# Side-chain choices in a minibinder for thioredoxin domain-containing protein 17

The target, thioredoxin domain-containing protein 17 from Atta: MVPSIERRYVQGYEKFLEITNLGSPEQPNYVLFTGTKLPDTGKSWCSDCVEAEPFIETGFADAPQGTILLTVEVGNRAFWKDPNCPFRTNRCTRLKVLPTLVKWRTEKRLEGDQLLNSDLIEMLLSDVDAD

The starting design, a 70-residue minibinder: EIDFSGLSRREIKRIINKLFWILLEFIKRPEDEESQKLIRAMRDLMKSKSISEKEVRDIVVALHKYKASQ

Structure prediction before any mutation:
Amino acid sequence: MVPSIERRYVQGYEKFLEITNLGSPEQPNYVLFTGTKLPDTGKSWCSDCVEAEPFIETGFADAPQGTILLTVEVGNRAFWKDPNCPFRTNRCTRLKVLPTLVKWRTEKRLEGDQLLNSDLIEMLLSDVDAD
Amino acid sequence: EIDFSGLSRREIKRIINKLFWILLEFIKRPEDEESQKLIRAMRDLMKSKSISEKEVRDIVVALHKYKASQ
């Protein structure tokens, strides 16, 4: 199967800032914030993030060619649970829950178990302005 | 009130998309049964290849009915 989108992955807040810096030439279209994968299992410590993975994958299967999805692993559980976690306090991310999928540089986002809803994911990925 | 006369399908889809995201702000608990039914109805209308003015008006009516039920 030929992939229809470009997938990018970063770990941690500093790398997230670098790749999304306004001076960067290729901004992502969507950003998925998720719990960091554990080395021994290859799966996120965040069970809600793991549960949402197939719904997100299905949603992006029909995304337009050239769509850029950036997956950001926010850190380990302790880092995320800190109320001063920079992903929670940063005005651009202002995360409350994992997983969170953002249509980057818009106010449109889906959080938590909204990402178990194929209808909501399809609506977020709607390309009404491109046509 | 939205005026649908002379609108292309793309323009109608833009209106529906704006209404959807406004609706989602009103639905604090999108997981409940009434919210799910309304969300699915709007998604189905957005997927329709021949969105009509009646279908858009039906969503506005459904939104008003949903809001009244809260």

The site lies near the target's C-terminus, where hydrophobic Leu110, Leu120, Met123, Leu124 and Val128 sit among acidic Asp113, Asp119, Glu122, Asp129 and Asp131. The binder faces it with its first two helices and the loop between them. Every residue numbered above 100 belongs to the target, and all others named here belong to the binder.

All structures are computed models, and the binding outcomes are predictions drawn from them, not measurements. Each design is made from, and compared with, the best one so far, called the baseline.

## Asn17 to Leu

Asn17, in the binder's first helix, hydrogen-bonds to the target's Lys108 and rests against Val128. How does leucine here change binding?

It boosts predicted binding greatly, and this design becomes the baseline. Leu17 gives up the hydrogen bond but stays against Val128, while Arg10 gains contact with Val128 and Met42 with Met123. A nonpolar side chain probably suits the neighboring valine better than an amide does.

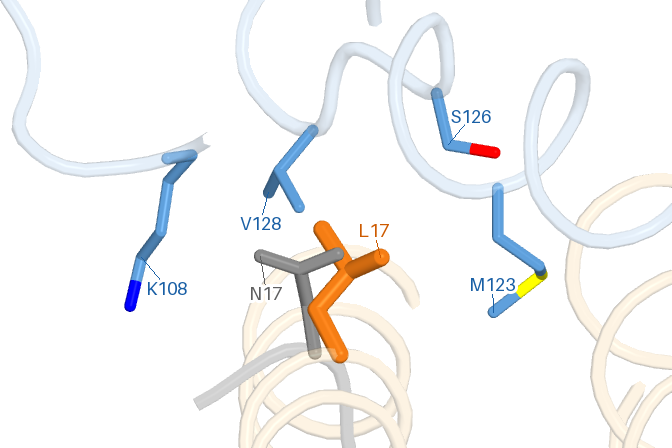
Asn17 to Leu, with the old side chain gray, the new one orange, and target residues Lys108, Met123, Ser126 and Val128 blue. Only one of the repeated predictions is pictured each time, with dashes for its possible hydrogen bonds; the discussion ignores those that don't recur across predictions.

## Arg40 to Asp

Arg40, in the second helix, forms a salt bridge with the target's Asp119. Does an aspartate variant gain or lose affinity?

It loses a great deal of predicted affinity, so the baseline stands. Asp40 puts a negative charge beside Asp119, and the repulsion likely outweighs a new hydrogen bond from Gln36 to the same residue.

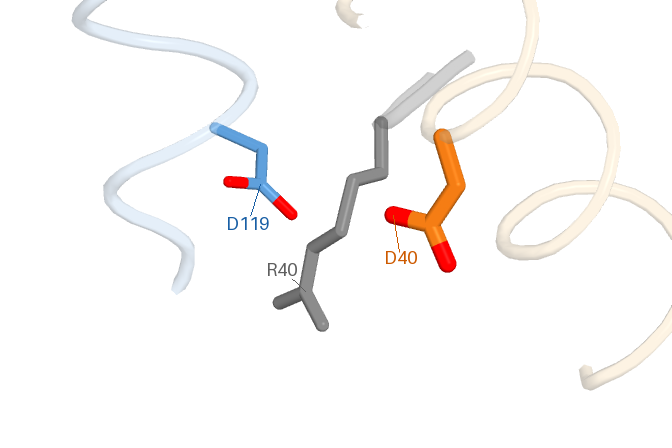
Arg40 to Asp beside the target's Asp119.

## Glu1 to Asn and Ser50 to Lys

Neither Glu1 nor Ser50, both in loops, has a lasting contact with the target. With asparagine and lysine in their places, is the design better, worse or tied?

Better, by prediction, and both substitutions carry forward. Neither new residue engages the target, and Met42 loses its contact with Met123, so the contacts do not explain the gain. A more positive binder may suit this acidic site.

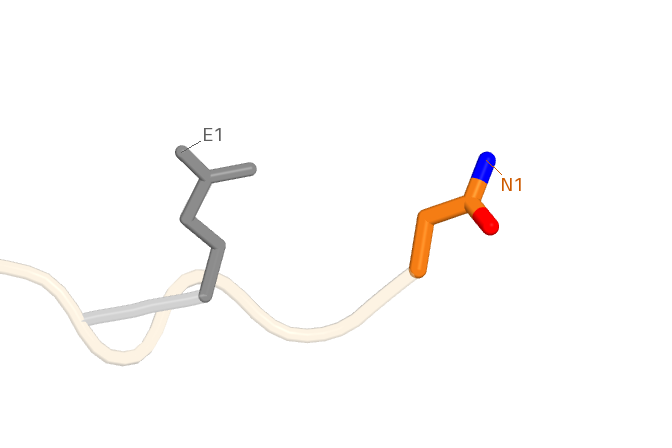
Glu1 to Asn, with the old binder laid onto the new pose and no target residue close enough to draw.

## Glu31 to Phe and Ile39 to Arg

Loop residue Glu31 has no consistent partner, while Ile39 in the second helix leans on the target's Leu120. Does pairing Phe31 with Arg39 raise binding?

It doesn't; predicted binding falls sharply, and neither substitution is kept. The variant cannot be placed reliably on the target, so its contacts are unknown. A charge pressed against Leu120 is a plausible cause, but the two effects cannot be separated.

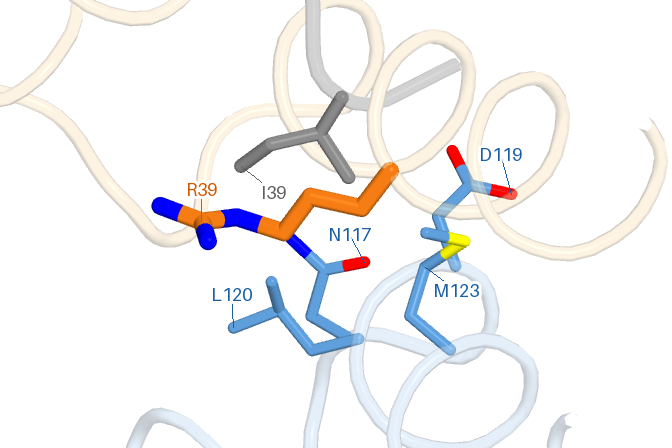
Ile39 to Arg, with the variant laid onto the earlier design's pose near target residues Asn117, Asp119, Leu120 and Met123.

## Arg29 to His

Arg29 sits in the loop after the first helix, with no stable hold on the target in this baseline. Should someone ordering the histidine variant expect better or worse binding?

Neither; the prediction is about the same, and Arg29 stays. His29 also finds no regular partner, which probably explains the tie.

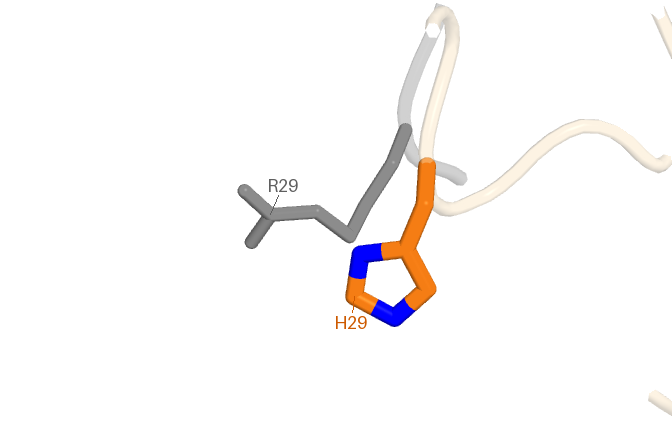
Arg29 to His, with no target residue near enough to show.

## Phe20 to Tyr and Glu31 to Asn

Phe20, in the first helix, lies against the target's Leu120 and Met123, while Glu31 remains unengaged. Is the combination of Tyr20 and Asn31 one to keep, cut or shrug at?

Cut it; modeled binding is far worse. Tyr20 retains both contacts and hydrogen-bonds to the backbone of Leu120. Asn31 touches Leu116 and hydrogen-bonds to Asn117 and the backbone of Asp113. Taking these polar groups out of water may cost more than their bonds return, though either substitution could be responsible.

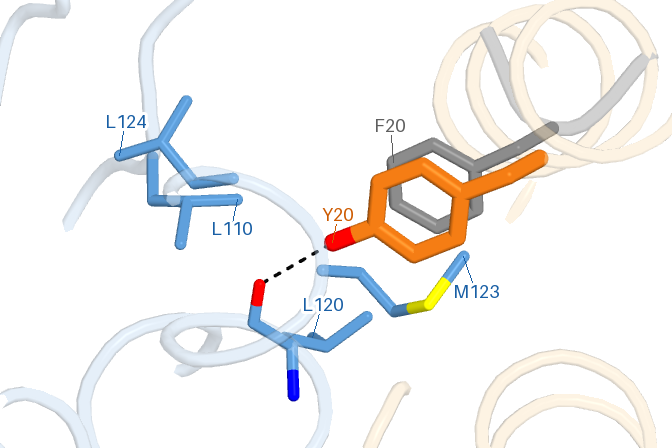
Phe20 to Tyr among target residues Leu110, Leu120, Met123 and Leu124.

## Glu31 to Tyr and Tyr66 to Glu

Neither Glu31 in the loop nor Tyr66 in the third helix touches the target consistently. What does exchanging their side chains do to binding?

It improves predicted binding, and both substitutions enter the baseline. Tyr31 hydrogen-bonds to the target's Gln114 and lies against Leu120, while Glu66 stays out of the interface. Among other shifts, Arg14 gains a salt bridge with Asp129. Tyrosine's ring and hydroxyl seem suited to this partly polar surface, although its effect is not isolated.

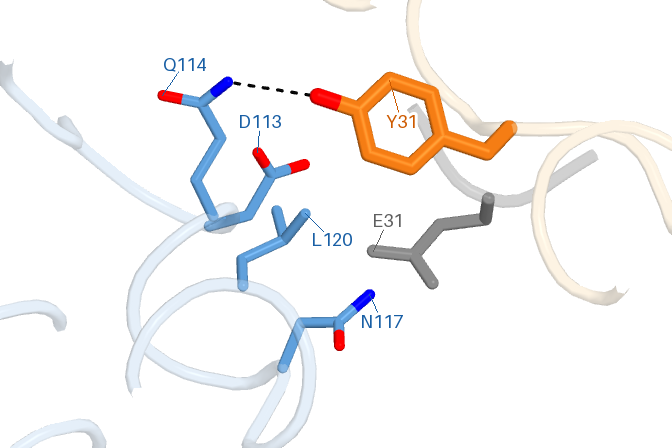
Glu31 to Tyr near target residues Asp113, Gln114, Asn117 and Leu120.

## Lys13 to Arg

Lys13, in the first helix, touches the target's Val128 and forms a salt bridge with Asp131. Is affinity gained or lost with arginine?

Neither; computed affinity is essentially unchanged, and Lys13 stays. Arg13 holds neither contact, and Arg10 slips off Val128. The bridge to the target's last residue apparently adds little, perhaps because chain ends tend to be mobile.

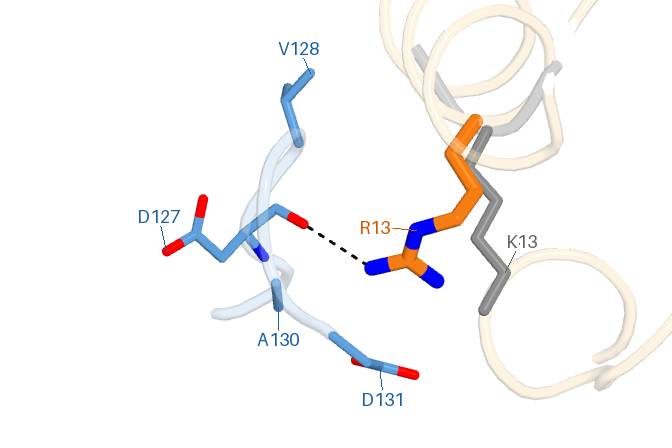
Lys13 to Arg with target residues Asp127, Val128, Ala130 and Asp131.

## Arg10 to Lys

Arg10, early in the first helix, rests on the target's Val128. Which describes the lysine variant: better, worse or a tie?

A predicted tie, leaving the baseline unchanged. Lys10 still reaches Val128, although Leu17 no longer does. Both side chains offer a positive charge on a long hydrocarbon stem, which may make them interchangeable here.

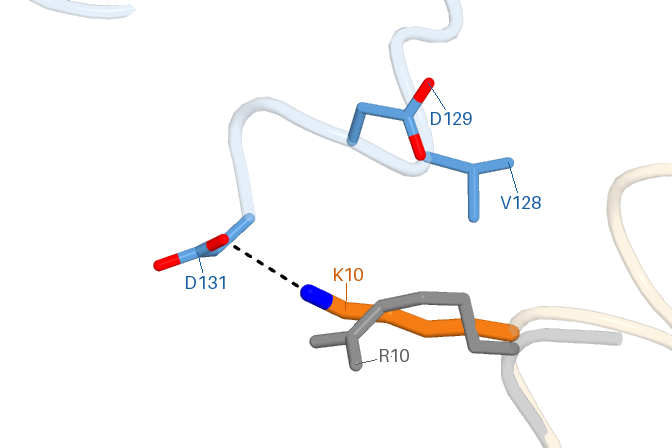
Arg10 to Lys beside target residues Val128, Asp129 and Asp131.

## Met42 to Ile

Met42, in the second helix, only grazes the target's Met123. Does isoleucine strengthen binding?

No, it lowers predicted binding, and Met42 is retained. Ile42 and Trp21 both gain contact with Met123, but Arg14 and Leu17 leave Val128, and Leu17 also leaves Ser126. Isoleucine branches close to the backbone and may disturb how the helices sit on the target.

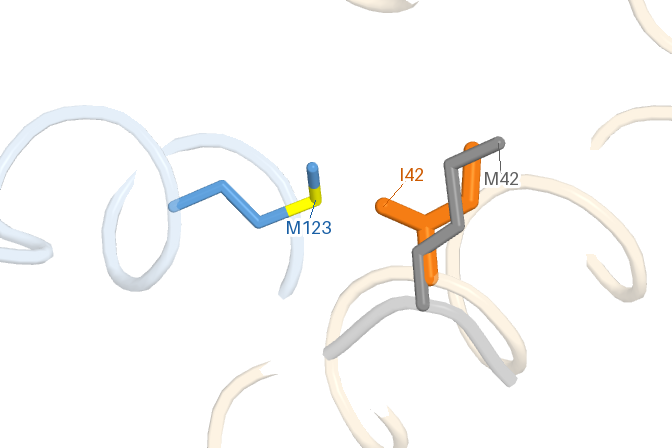
Met42 to Ile next to the target's Met123.

## Leu24 to Phe

Leu24, in the first helix, meets the target's Leu120. Would ordering the phenylalanine variant promise tighter or weaker binding?

Expected binding is about the same, so Leu24 remains. Phe24 reaches Leu110 and Gln114 as well as Leu120, but Trp21 loses Leu110. The larger ring seems to redistribute the packing without improving it.

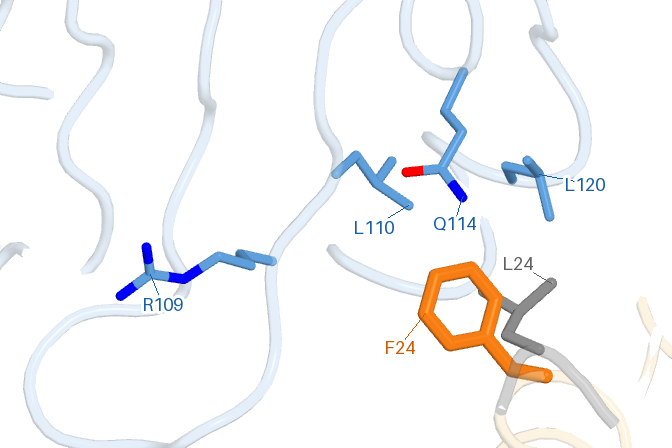
Leu24 to Phe among target residues Arg109, Leu110, Gln114 and Leu120.

## Leu17 to Arg

Leu17 now nestles against the target's Ser126 and Val128. What is the call on arginine at this first-helix position: keep, cut or indifferent?

Cut; predicted binding worsens. Arg17 lies against Asp127 and forms a salt bridge with it, while Arg10, Lys13 and Arg14 all lose Val128. Like the comparison with asparagine, this suggests that position 17 favors a nonpolar side chain, even with an acidic partner in reach.

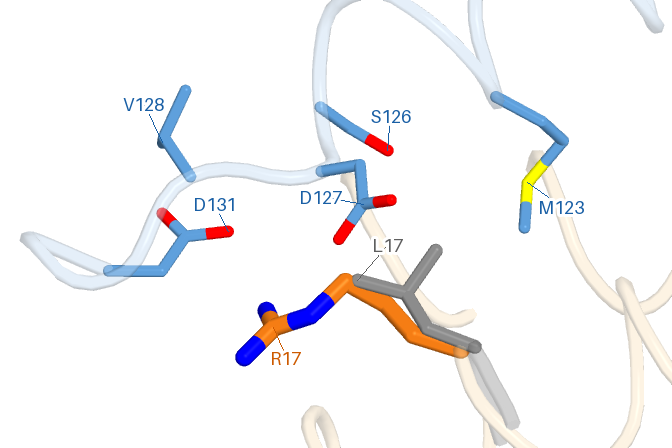
Leu17 to Arg with target residues Met123, Ser126, Asp127, Val128 and Asp131.

## Arg40 to Ser

Arg40 reaches from the second helix to lie alongside the target's Asp119 and pair with its charge. How does serine affect binding?

It leaves modeled binding about as it is, and Arg40 stays. Ser40 hydrogen-bonds to Asp119, and Arg43 adds packing there. The salt bridge from position 40 thus looks dispensable, which points to repulsion as the trouble with aspartate earlier.

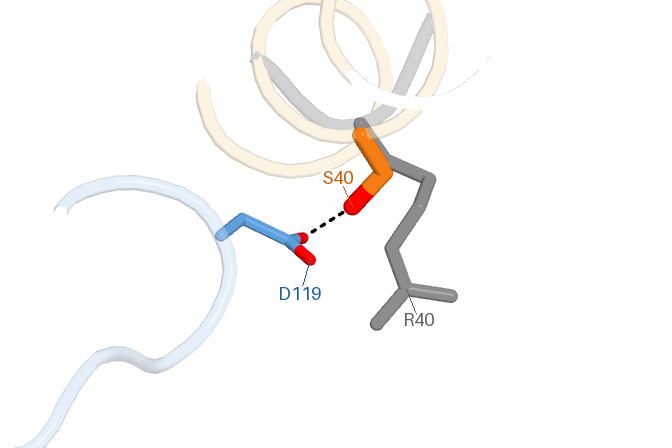
Arg40 to Ser beside the target's Asp119.

## Arg14 to Tyr and Phe20 to Leu

In the first helix, Arg14 touches the target's Val128 and forms a salt bridge with Asp129, while Phe20 covers Leu120 and Met123. Does a design with Tyr14 and Leu20 gain or lose affinity?

It loses heavily in predicted affinity and is set aside. No trustworthy model of the complex emerges, so new contacts cannot be assigned. Leucine may underfill the space left by the ring, but the substitution at position 14 could matter too.

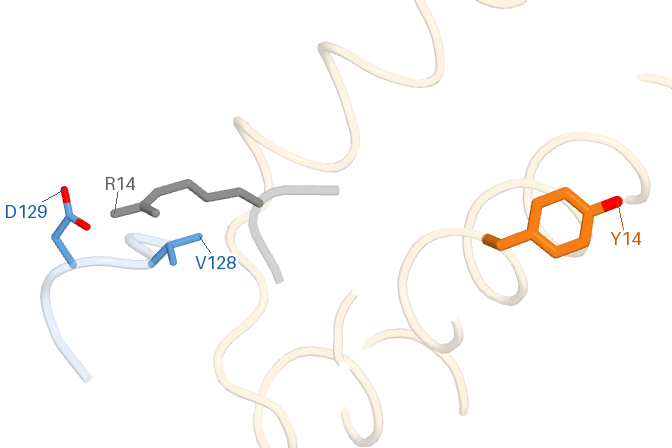
Arg14 to Tyr, with the variant laid onto the earlier design's pose near target residues Val128 and Asp129.

## Arg43 to Phe

Arg43, in the second helix, forms a salt bridge with the target's Asp119 and stretches across Glu122 and Met123. Does phenylalanine rate as better, worse or level?

Far worse in the prediction, so Arg43 stays. Phe43 touches all three residues but cannot form the bridge, and Gln36 loses its hydrogen bond to Asn117. The ring probably shields two acidic groups from water without offering a countercharge.

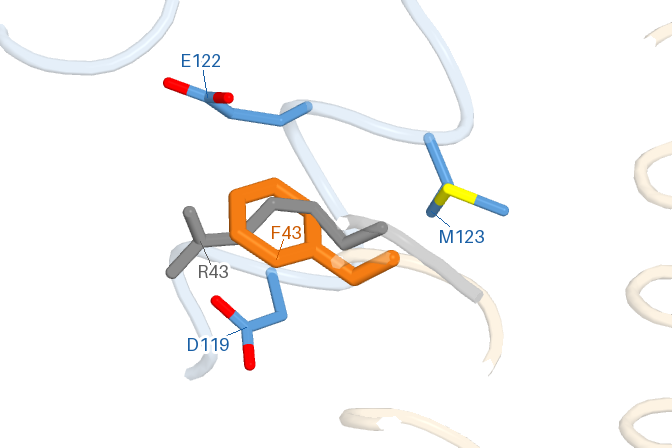
Arg43 to Phe against target residues Asp119, Glu122 and Met123.

## Leu17 to Met

Leu17 links the first helix to the target's Ser126 and Val128. Does methionine raise binding?

It doesn't; computed binding is flat, and Leu17 remains. Met17 contacts Met123 and Asp127, Trp21 hydrogen-bonds to Asp127, and Met42 and Met46 add packing. Meanwhile Arg10, Lys13 and Arg14 let go of Val128. A flexible nonpolar side chain seems to support a different but comparable fit.

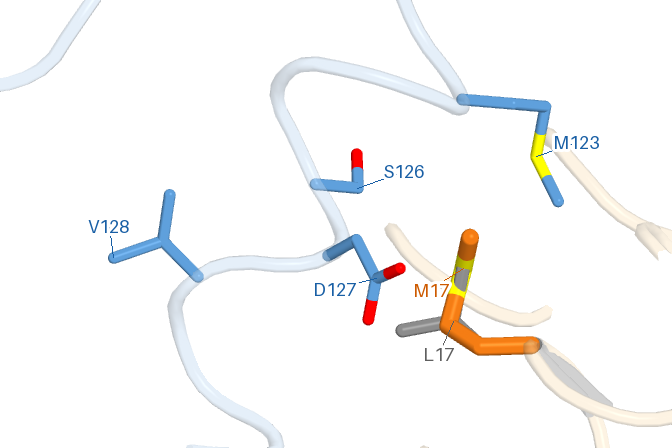
Leu17 to Met near target residues Met123, Ser126, Asp127 and Val128.

## Met46 to Leu

Met46, in the second helix, presses on the target's Met123. For someone choosing what to order, does the leucine variant look better or worse than the baseline?

Worse; predicted binding drops, and Met46 is kept. Leu46 still touches Met123, Leu17 and Trp21 engage Asp127, and Arg10, Lys13 and Arg14 lose Val128. Similar shifts accompany the tie with Met17, so they do not explain this loss. Unbranched methionine may simply fit better.

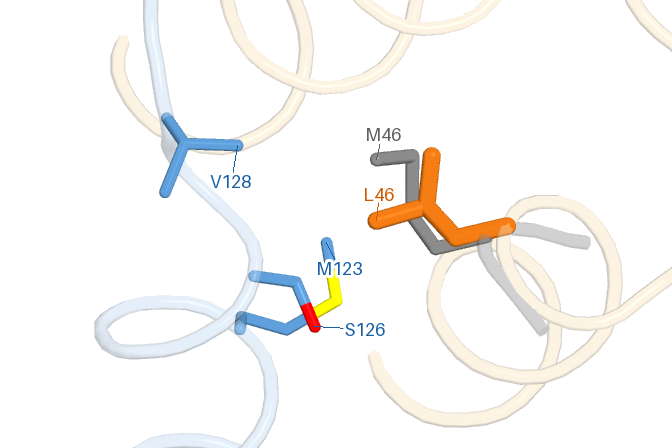
Met46 to Leu with target residues Met123, Ser126 and Val128.

## Arg14 to Gln and Gln36 to Lys

Arg14 in the first helix contacts the target's Val128 and pairs with Asp129, while Gln36 in the second hydrogen-bonds to Asn117. Are Gln14 and Lys36 together worth keeping, better cut, or immaterial?

Immaterial; predicted binding is level, and the baseline holds. Gln14 merely brushes Val128, Lys36 has no lasting partner, and Leu17 loses Ser126 and Val128. The lost polar contacts may be worth little because water can replace them.

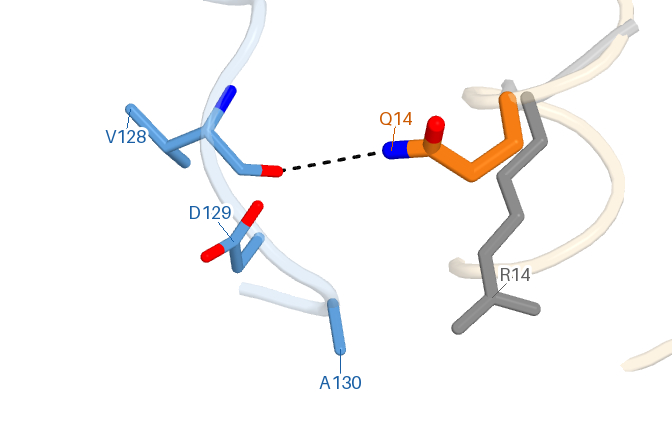
Arg14 to Gln beside target residues Val128, Asp129 and Ala130.

## The resulting design and the target's preferences

The best design carries Glu1 to Asn, Asn17 to Leu, Glu31 to Tyr, Ser50 to Lys and Tyr66 to Glu, and is predicted to bind far better than the starting one.

Its sequence: NIDFSGLSRREIKRIILKLFWILLEFIKRPYDEESQKLIRAMRDLMKSKKISEKEVRDIVVALHKEKASQ

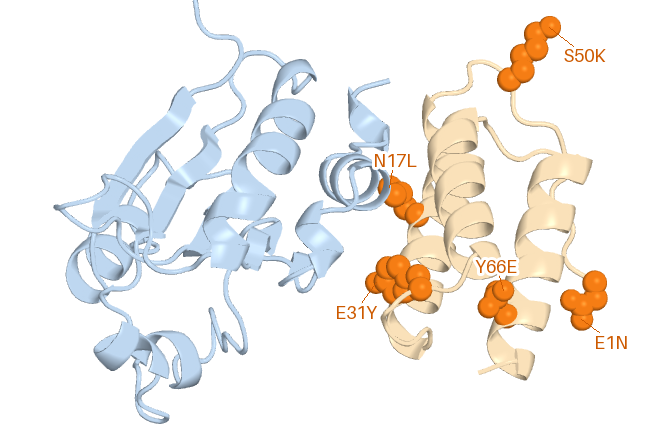
The whole final complex, with the target pale blue, the binder pale orange, and side chains that differ from the start as orange spheres.

In this confidently modeled interface, the binder's Phe20, Trp21, Leu24, Ile39 and Met46 cover the target's Leu110, Leu120, Met123 and Leu124. The predictions favor leucine or methionine at position 17 over asparagine or arginine, and methionine at 42 and 46 over the branched replacements tried. Position 24 accepts leucine or phenylalanine. The predictions also favor designs with Phe20, Tyr31 and Ile39, although that evidence comes only from paired substitutions.

Facing the target's Asp119 and Glu122, arginine at position 43 is strongly preferred to phenylalanine. Position 40 accepts arginine or serine, but an acidic side chain there is best avoided. The salt bridges from Lys13 and Arg14 to the target's tail appear expendable.

Overall, the predictions favor well-fitted nonpolar side chains over the hydrophobic patch and a positive charge at position 43 beside it. An extra contact or hydrogen bond does not by itself improve predicted binding.